# An antibody Fv against the Pam3 plug gp18 domain

A loop tryptophan, facing the antibody's VL domain, was the most distinctive residue of this site on the cyanophage baseplate Pam3 plug gp18 domain-containing protein from Hyphomicrobiales. All structures and binding effects described here were computed, and none was measured.

Target sequence: MSSYEIPIIDVPYQRLKTFLNGVDVALSLNWNDWLGRWSLDVEIDDETRVAGLRLVPGTDLVAGFNLGIGRLVLVDWAGRGGNPGRADLPSGTFRLISMA

Starting Fv: VH: QVQLVQSGAEVKKPGASVKVSCKASGYTFTKYDMHWVRQAPGQGLEWMGRIFVPLGIPKYAPRLQDRVTMTRDTSTSTVYMELSSLRSEDTAVYYCARGGGPLKPSLDVWGQGTTVTVSS VL: DVVMTQSPLSLPVTLGQPASISCKSSQSLVDLFGLPSLNWFQQRPGQSPRRLIYKISNRDSGVPDRFSGSGSGTDFTLKISRVEAEDVGVYYCMQETVYTLTFGQGTRLEIK

Modelled complex:
């Protein structure tokens, strides 16, 4: 079973390219000041396939979209509870994990 | 054999920079992250930062973030740590140590250490 | 930063007797789903540190069974059931519940 961590840097918007379950993807992470939450967009072949996914812990964020990229799970690493605030992803309190 | 081999000892003047290398062997370099930990003479261990090797993204100790840079070269399985604006209190042994992947505990394999001496 | 506080800082022990080292964290180190949380390291004189215990209580390969780790929340303990001469050195706890890793101050174990 292959997995790795996708660390989030301390900026409100970032786009990163990576290789998930054999697929080249671009992930965009965006902090929404209005709603007080993080969201995720997934691009494959320069097309946005899913947009605005709310980052919540405990489940596969891309389940049911059949993207072929494996699982993306947000983990409440510190056991803090709740959903990630603006600093919680950059600090590693919550961590984004790719699993095959 | 999993092994981390570091570059040799350095003597520097205050205000200079030092760059220490850590060459990994015996495992798949891109499946693990790398940490740097230093130890001043007679003192405890201080975590300096890590680099997430697959993406090349560093995370630094807040106290050092303005002066430290960590990079990796996947073609040579080597991680680098550069510390700038050196001070006498930066005199220490600098260790690289292998991080675990996700869900695996960190610092399971350590380099031999690199002594950096900062003196006027 | 999560502050890790060890006690005692100096631990003289008679050969063959038990030793116990305390480590306290400034915030709870919740071990959810078996995630990495608290580790113990040994540094023998003149050597690089060596991991002894990971995830609070799991011994690394090659670590003698006289070493055991326990604890939860903010309070953690490393025990050596029978101290041997080779156990001389400094012991550190370390947390990894956030990206910024922090070590305790170290406990120097010596034979009386």

Numbering is sequential along each chain. Antibody residues carry a VH or VL label, and unlabelled residues belong to the target.

In the starting model, CDR-H2 and CDR-H3 lay along the target's N-terminal strand, Ser3 to Ile6, and the loop after it. CDR-L1 covered the loop bearing the tryptophan, Trp77, while CDR-L3 reached from there to Arg95 and the short helix around Pro90. Each design was built on the current lead, the best design up to that point, and compared with it.

## The N-terminal strand and CDR-L3

The first design combined VH P54V with VH P102V and was strongly favored by the calculation. In CDR-H2, VH Pro54 had made no steady contact, whereas the valine rested against Tyr4. In CDR-H3, VH Val102 kept the proline's contacts with Ser3, Tyr4 and Ile97 but left Glu5. Better coverage of Tyr4 or freer loop backbones may have helped, though neither mutation was tested alone. Both were carried forward.

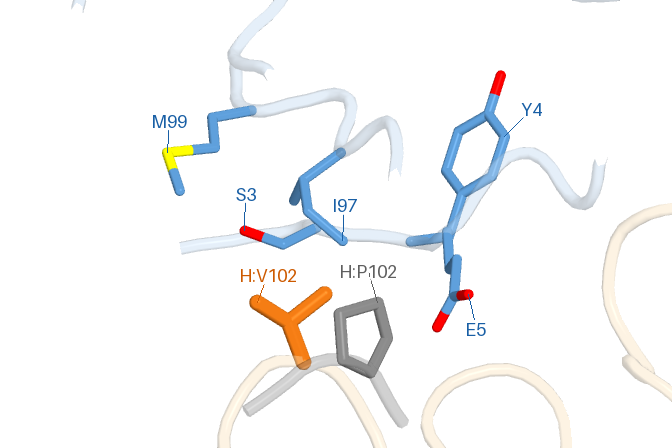
VH P102V beside Ser3, Tyr4, Glu5 and Ile97, with the old side chain gray, the new one orange and target residues blue. Only one of the repeated predictions is pictured each time, with dashes for its possible hydrogen bonds; the description keeps to bonds found in a majority of the models.

For VL E96I, in CDR-L3, the predicted effect was strongly negative. The glutamate had hydrogen-bonded to Trp77 through its backbone, and with isoleucine the complex could not be modelled reliably. Since isoleucine has the same backbone groups, the glutamate side chain may have helped hold the loop in shape.

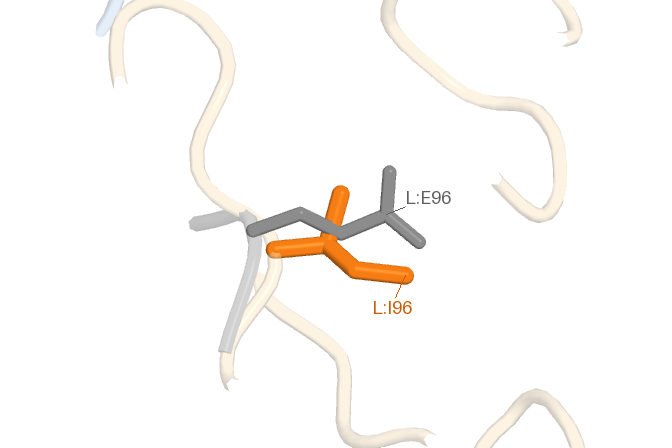
VL E96I laid onto the earlier design's pose, with no target residue near enough to draw.

Pairing VH V102P with VL T97A was disfavored by the calculation. The restored proline regained Glu5, and the backbone of VL Glu96 picked up a hydrogen bond to Arg95. VL Ala97, like the threonine, only grazed the surface around Trp77 and Ala78. These contacts did not explain the decline, which could have come from either mutation.

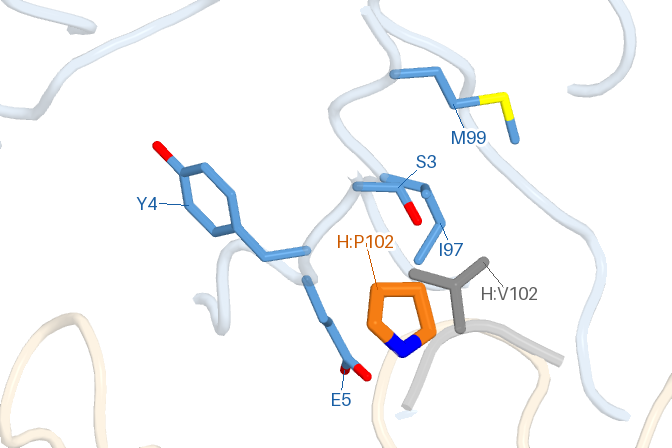
VH V102P with Ser3, Tyr4, Glu5 and Ile97.

VH F52Y added a hydroxyl to a CDR-H2 ring, and the calculation strongly disfavored it. The tyrosine kept the phenylalanine's packing against Glu5 and Pro7 and formed a hydrogen bond to Glu5. Elsewhere, VH Leu55 reached Pro7 and VL Phe33 reached Val75, but VH Val54 lost Tyr4. Burying the hydroxyl may have cost more than its hydrogen bond returned.

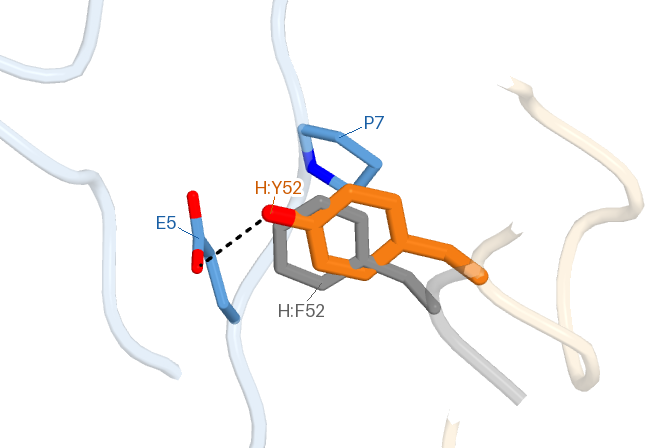
VH F52Y next to Glu5 and Pro7.

## The Trp77 loop and its neighbors

The CDR-L1 mutation VL P36A had a positive predicted effect and became part of the current lead. The proline had leaned on Trp77, whereas the alanine had no consistent target contact, and VL Leu35 also lost its packing there. Lost contacts do not account for a gain. One possibility is that removing the proline ring relieved a constraint on the loop.

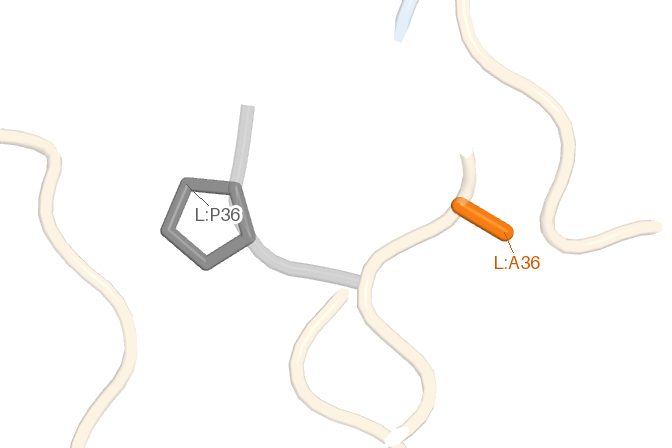
VL P36A, with the old binder laid onto the new pose and no target residue near enough to draw.

A design with two CDR-H3 mutations, VH V102H and VH K104V, was disfavored. The histidine hydrogen-bonded to Ser3 and still packed against Ser3 and Ile97, but gave up the valine's contact with Tyr4. VH Lys104 had only brushed Trp77, and its replacement made no steady contact. Trading nonpolar packing for a polar bond may have been a poor exchange, although the two mutations were not separated.

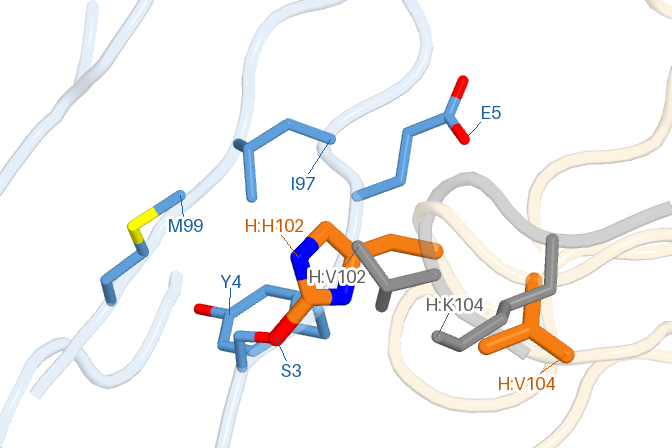
VH V102H and VH K104V, shown with Ser3, Tyr4, Glu5 and Ile97.

The predicted effect of VL V98T, in CDR-L3, was neutral. The valine had rested on Ser91, while the similarly shaped threonine instead made a hydrogen bond from its backbone to Arg95. VL Tyr99 also gained contact with Pro7. The two arrangements appeared about equivalent, and the valine stayed.

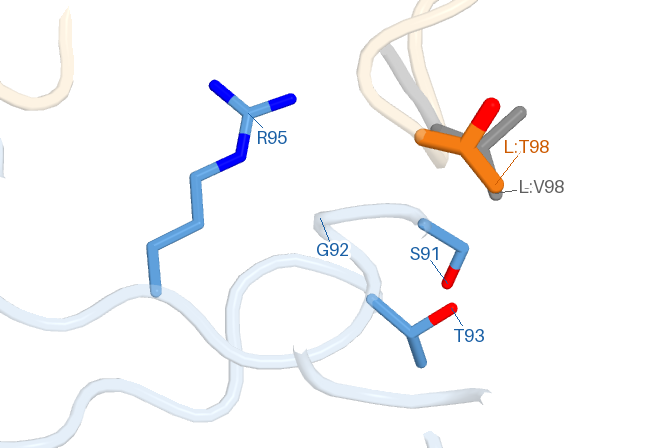
VL V98T near Ser91, Gly92, Thr93 and Arg95.

VL L32P, in CDR-L1, was neither favored nor disfavored. The leucine had skimmed Asp76 and Gly79, and the proline settled against Gly79. Tolerance of so different a residue suggested a peripheral position, and the current lead was unchanged.

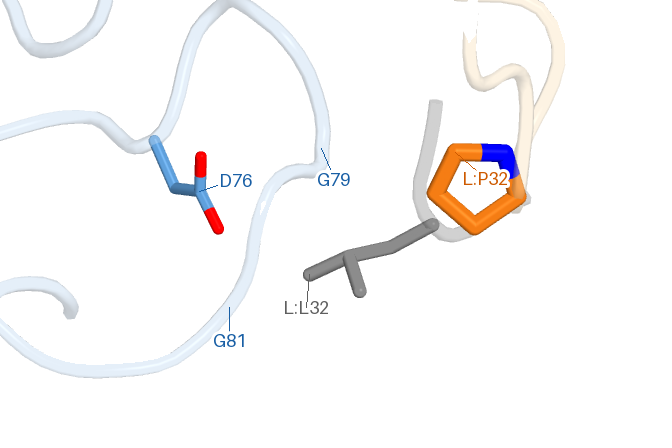
VL L32P beside Asp76, Gly79 and Gly81.

## The surface from Tyr4 to Pro90

Combining VH F52Y with VH K104M had a strongly negative predicted effect. The tyrosine again added a hydrogen bond to Glu5 while keeping the ring's packing. The methionine, like the lysine, made only glancing contact with Trp77, and VL Leu35 regained its packing on that residue. Because VH F52Y had been strongly disfavored alone, it was the likelier cause.

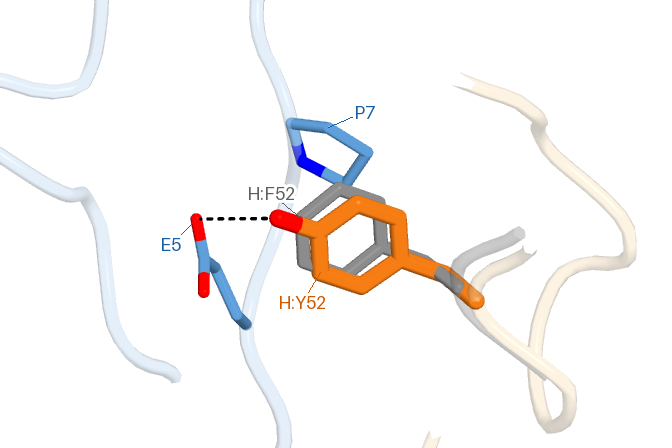
VH F52Y with Glu5 and Pro7.

The calculation's verdict on VH L55R with VH V102I was that the pair was strongly disfavored. In the current lead, VH Leu55 lay against Tyr4 and Ile6, and VH Val102 against Ser3, Tyr4 and Ile97. The new design had no dependable placement on the target. A charge on a nonpolar patch or crowding by the larger isoleucine could have been responsible.

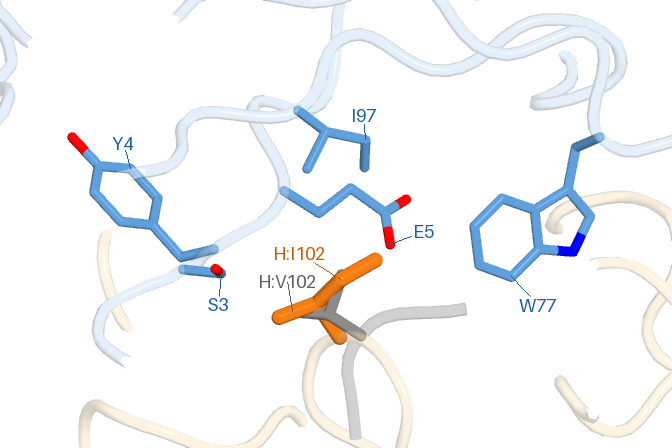
VH V102I among Ser3, Tyr4, Glu5, Trp77 and Ile97.

VH K59F and VL E96Y introduced two aromatic rings, with a large negative predicted effect. VH Lys59, in CDR-H2, had hydrogen-bonded to the backbones of Ile8 and Pro90, which a phenylalanine side chain cannot do. The second mutation altered a residue whose backbone bonded to Trp77. No trustworthy model of the complex emerged, and the loss could not be assigned to one position.

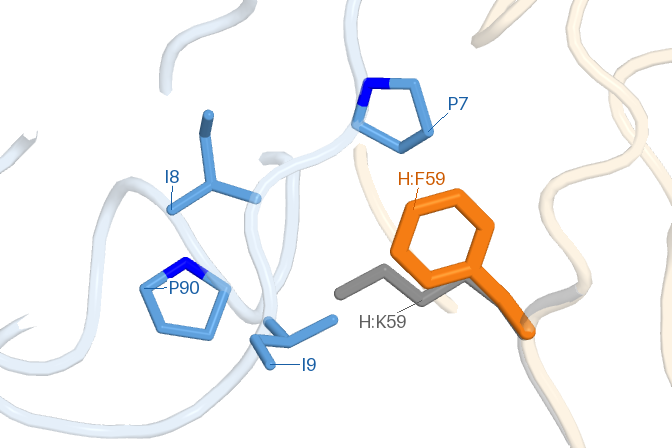
VH K59F laid onto the earlier design's pose, near Pro7, Ile8, Ile9 and Pro90.

## The VL footprint from Asp76 to Arg95

With VL L32Q, the prediction was essentially unchanged. Where the leucine had made only faint contact, the glutamine hydrogen-bonded to Asp76 and lay against Gly79, and VL Glu96 gained packing on Trp77. A hydrogen bond at the rim competes with water, which may be why it added nothing. The leucine was retained.

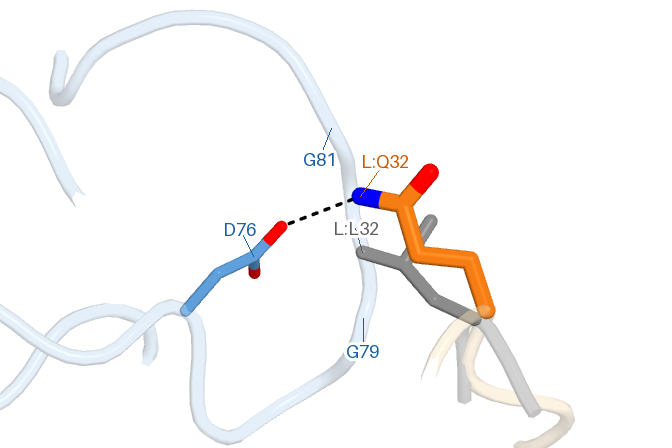
VL L32Q beside Asp76, Gly79 and Gly81.

The CDR-L3 pair VL E96D and VL Y99K was strongly disfavored by the calculation. VL Tyr99 had nestled against Glu5, Pro90, Ser91, Gly92 and Arg95, with a hydrogen bond to Glu5 and a main-chain bond to Ser91. A flexible lysine would probably fill that space poorly, and shortening VL Glu96 might have disturbed its backbone bond to Trp77. The design could not be placed with confidence, so both explanations remained open.

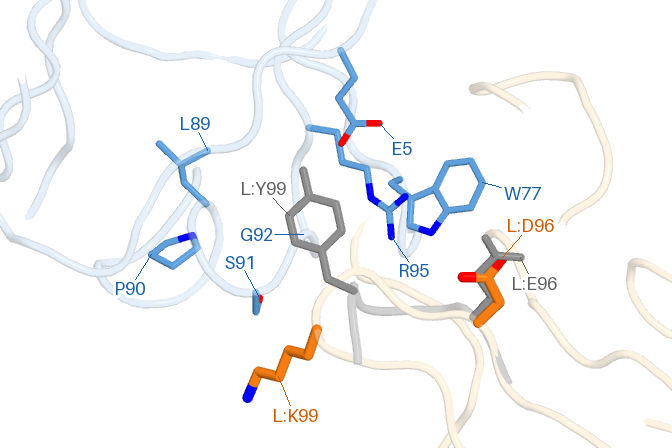
VL Y99K and VL E96D laid onto the earlier design's pose, with Glu5, Trp77, Pro90, Ser91 and Arg95.

## The patches around Pro7 and Trp77

For VH L55T with VH L103M, the predicted effect was strongly negative. VH Leu55 had covered Tyr4 and Ile6, but the shorter, more polar threonine scarcely reached Tyr4 and Pro7. In CDR-H3, VH Leu103 had spanned Val75, Trp77 and Ile97, and the methionine kept only Trp77. Thinner hydrophobic packing was a plausible cause, with each mutation's share unknown.

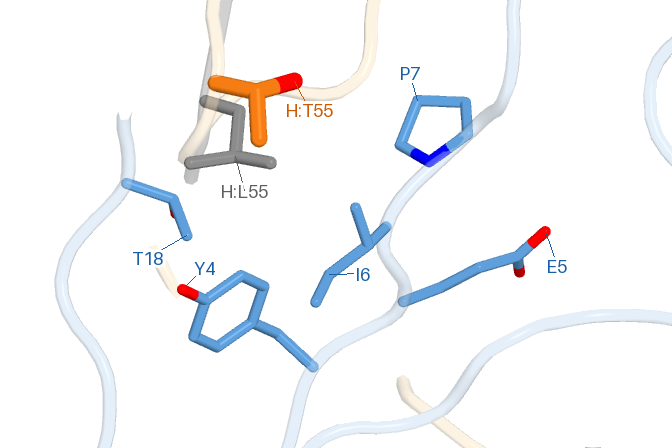
VH L55T near Tyr4, Glu5, Ile6 and Pro7.

VH F52H was strongly disfavored as a single mutation. The phenylalanine had sat against Glu5 and Pro7, while the histidine design yielded no reliable pose. Taken with the tyrosine result, this suggested that the position needed a nonpolar ring and that being aromatic was not enough.

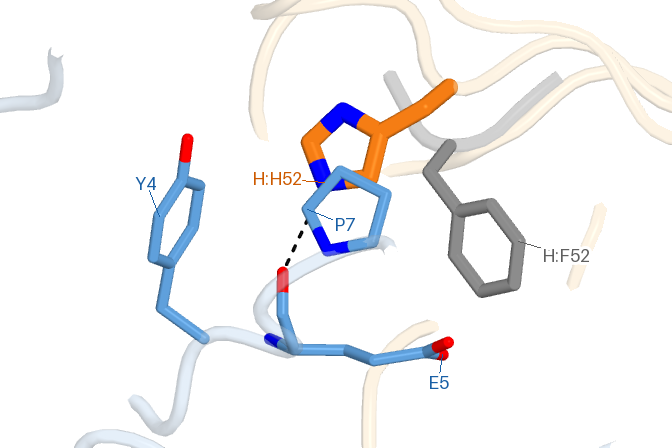
VH F52H with Tyr4, Glu5 and Pro7.

A design combining VL D31Q in CDR-L1 with VL T97L in CDR-L3 was favored by the calculation, and both mutations were kept. The old residues had only grazed the target. VL Gln31 now packed against Ala78 and Gly79, while VL Leu97 rested on Ala78 and hydrogen-bonded to Trp77 through its backbone. VL Leu35 and VL Ala36 both gained main-chain hydrogen bonds with the Trp77 backbone, and VL Leu35 packed on that residue again. Removing a charge and adding nonpolar bulk may have let the VL loops close around the target loop, though neither mutation could be credited alone.

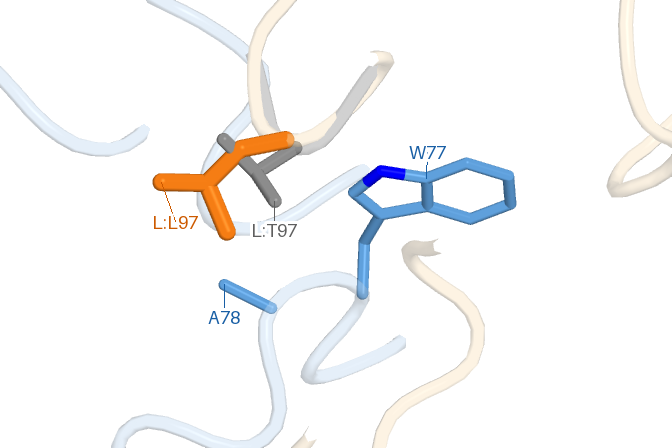
VL T97L beside Trp77 and Ala78.

## The whole interface

That design was the best overall. It carried VH P54V, VH P102V, VL D31Q, VL P36A and VL T97L, was strongly favored over the start, and had a confidently predicted interface.

Final Fv: VH: QVQLVQSGAEVKKPGASVKVSCKASGYTFTKYDMHWVRQAPGQGLEWMGRIFVVLGIPKYAPRLQDRVTMTRDTSTSTVYMELSSLRSEDTAVYYCARGGGVLKPSLDVWGQGTTVTVSS VL: DVVMTQSPLSLPVTLGQPASISCKSSQSLVQLFGLASLNWFQQRPGQSPRRLIYKISNRDSGVPDRFSGSGSGTDFTLKISRVEAEDVGVYYCMQELVYTLTFGQGTRLEIK

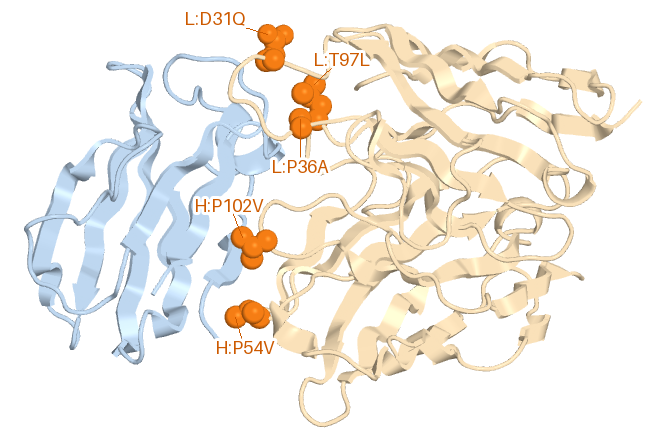
The final complex, with the target pale blue, the binder pale orange and side chains that differ from the start as orange spheres.

Along the N-terminal strand, the predictions favored nonpolar side chains: VH Phe52 against Glu5 and Pro7, and VH Val54, VH Leu55 and VH Val102 around Tyr4. VH Leu103 extended this surface to Val75, Trp77 and Ile97. Near Pro90, the favored designs kept VH Lys59 as a hydrogen-bond donor to the target backbone and VL Tyr99 as a broad ring that also bonded to Glu5. Apart from VH Phe52, the evidence for these positions came from paired mutations.

Around Trp77, the predictions favored backbone hydrogen bonds supported by close packing, with a small VL Ala36, a retained VL Glu96, and the pairing of neutral VL Gln31 with nonpolar VL Leu97. VL positions 32 and 98 tolerated the substitutions tried.

On these calculations, the clearest things to avoid were a polar ring at VH position 52 and replacement of VL Glu96. Designs with a polar or charged residue at VH position 55 were also strongly disfavored. New side-chain hydrogen bonds to Ser3, Glu5 or Asp76 never came with better predicted binding, so the predictions favor preserving the nonpolar fit and backbone pairing over adding polar contacts.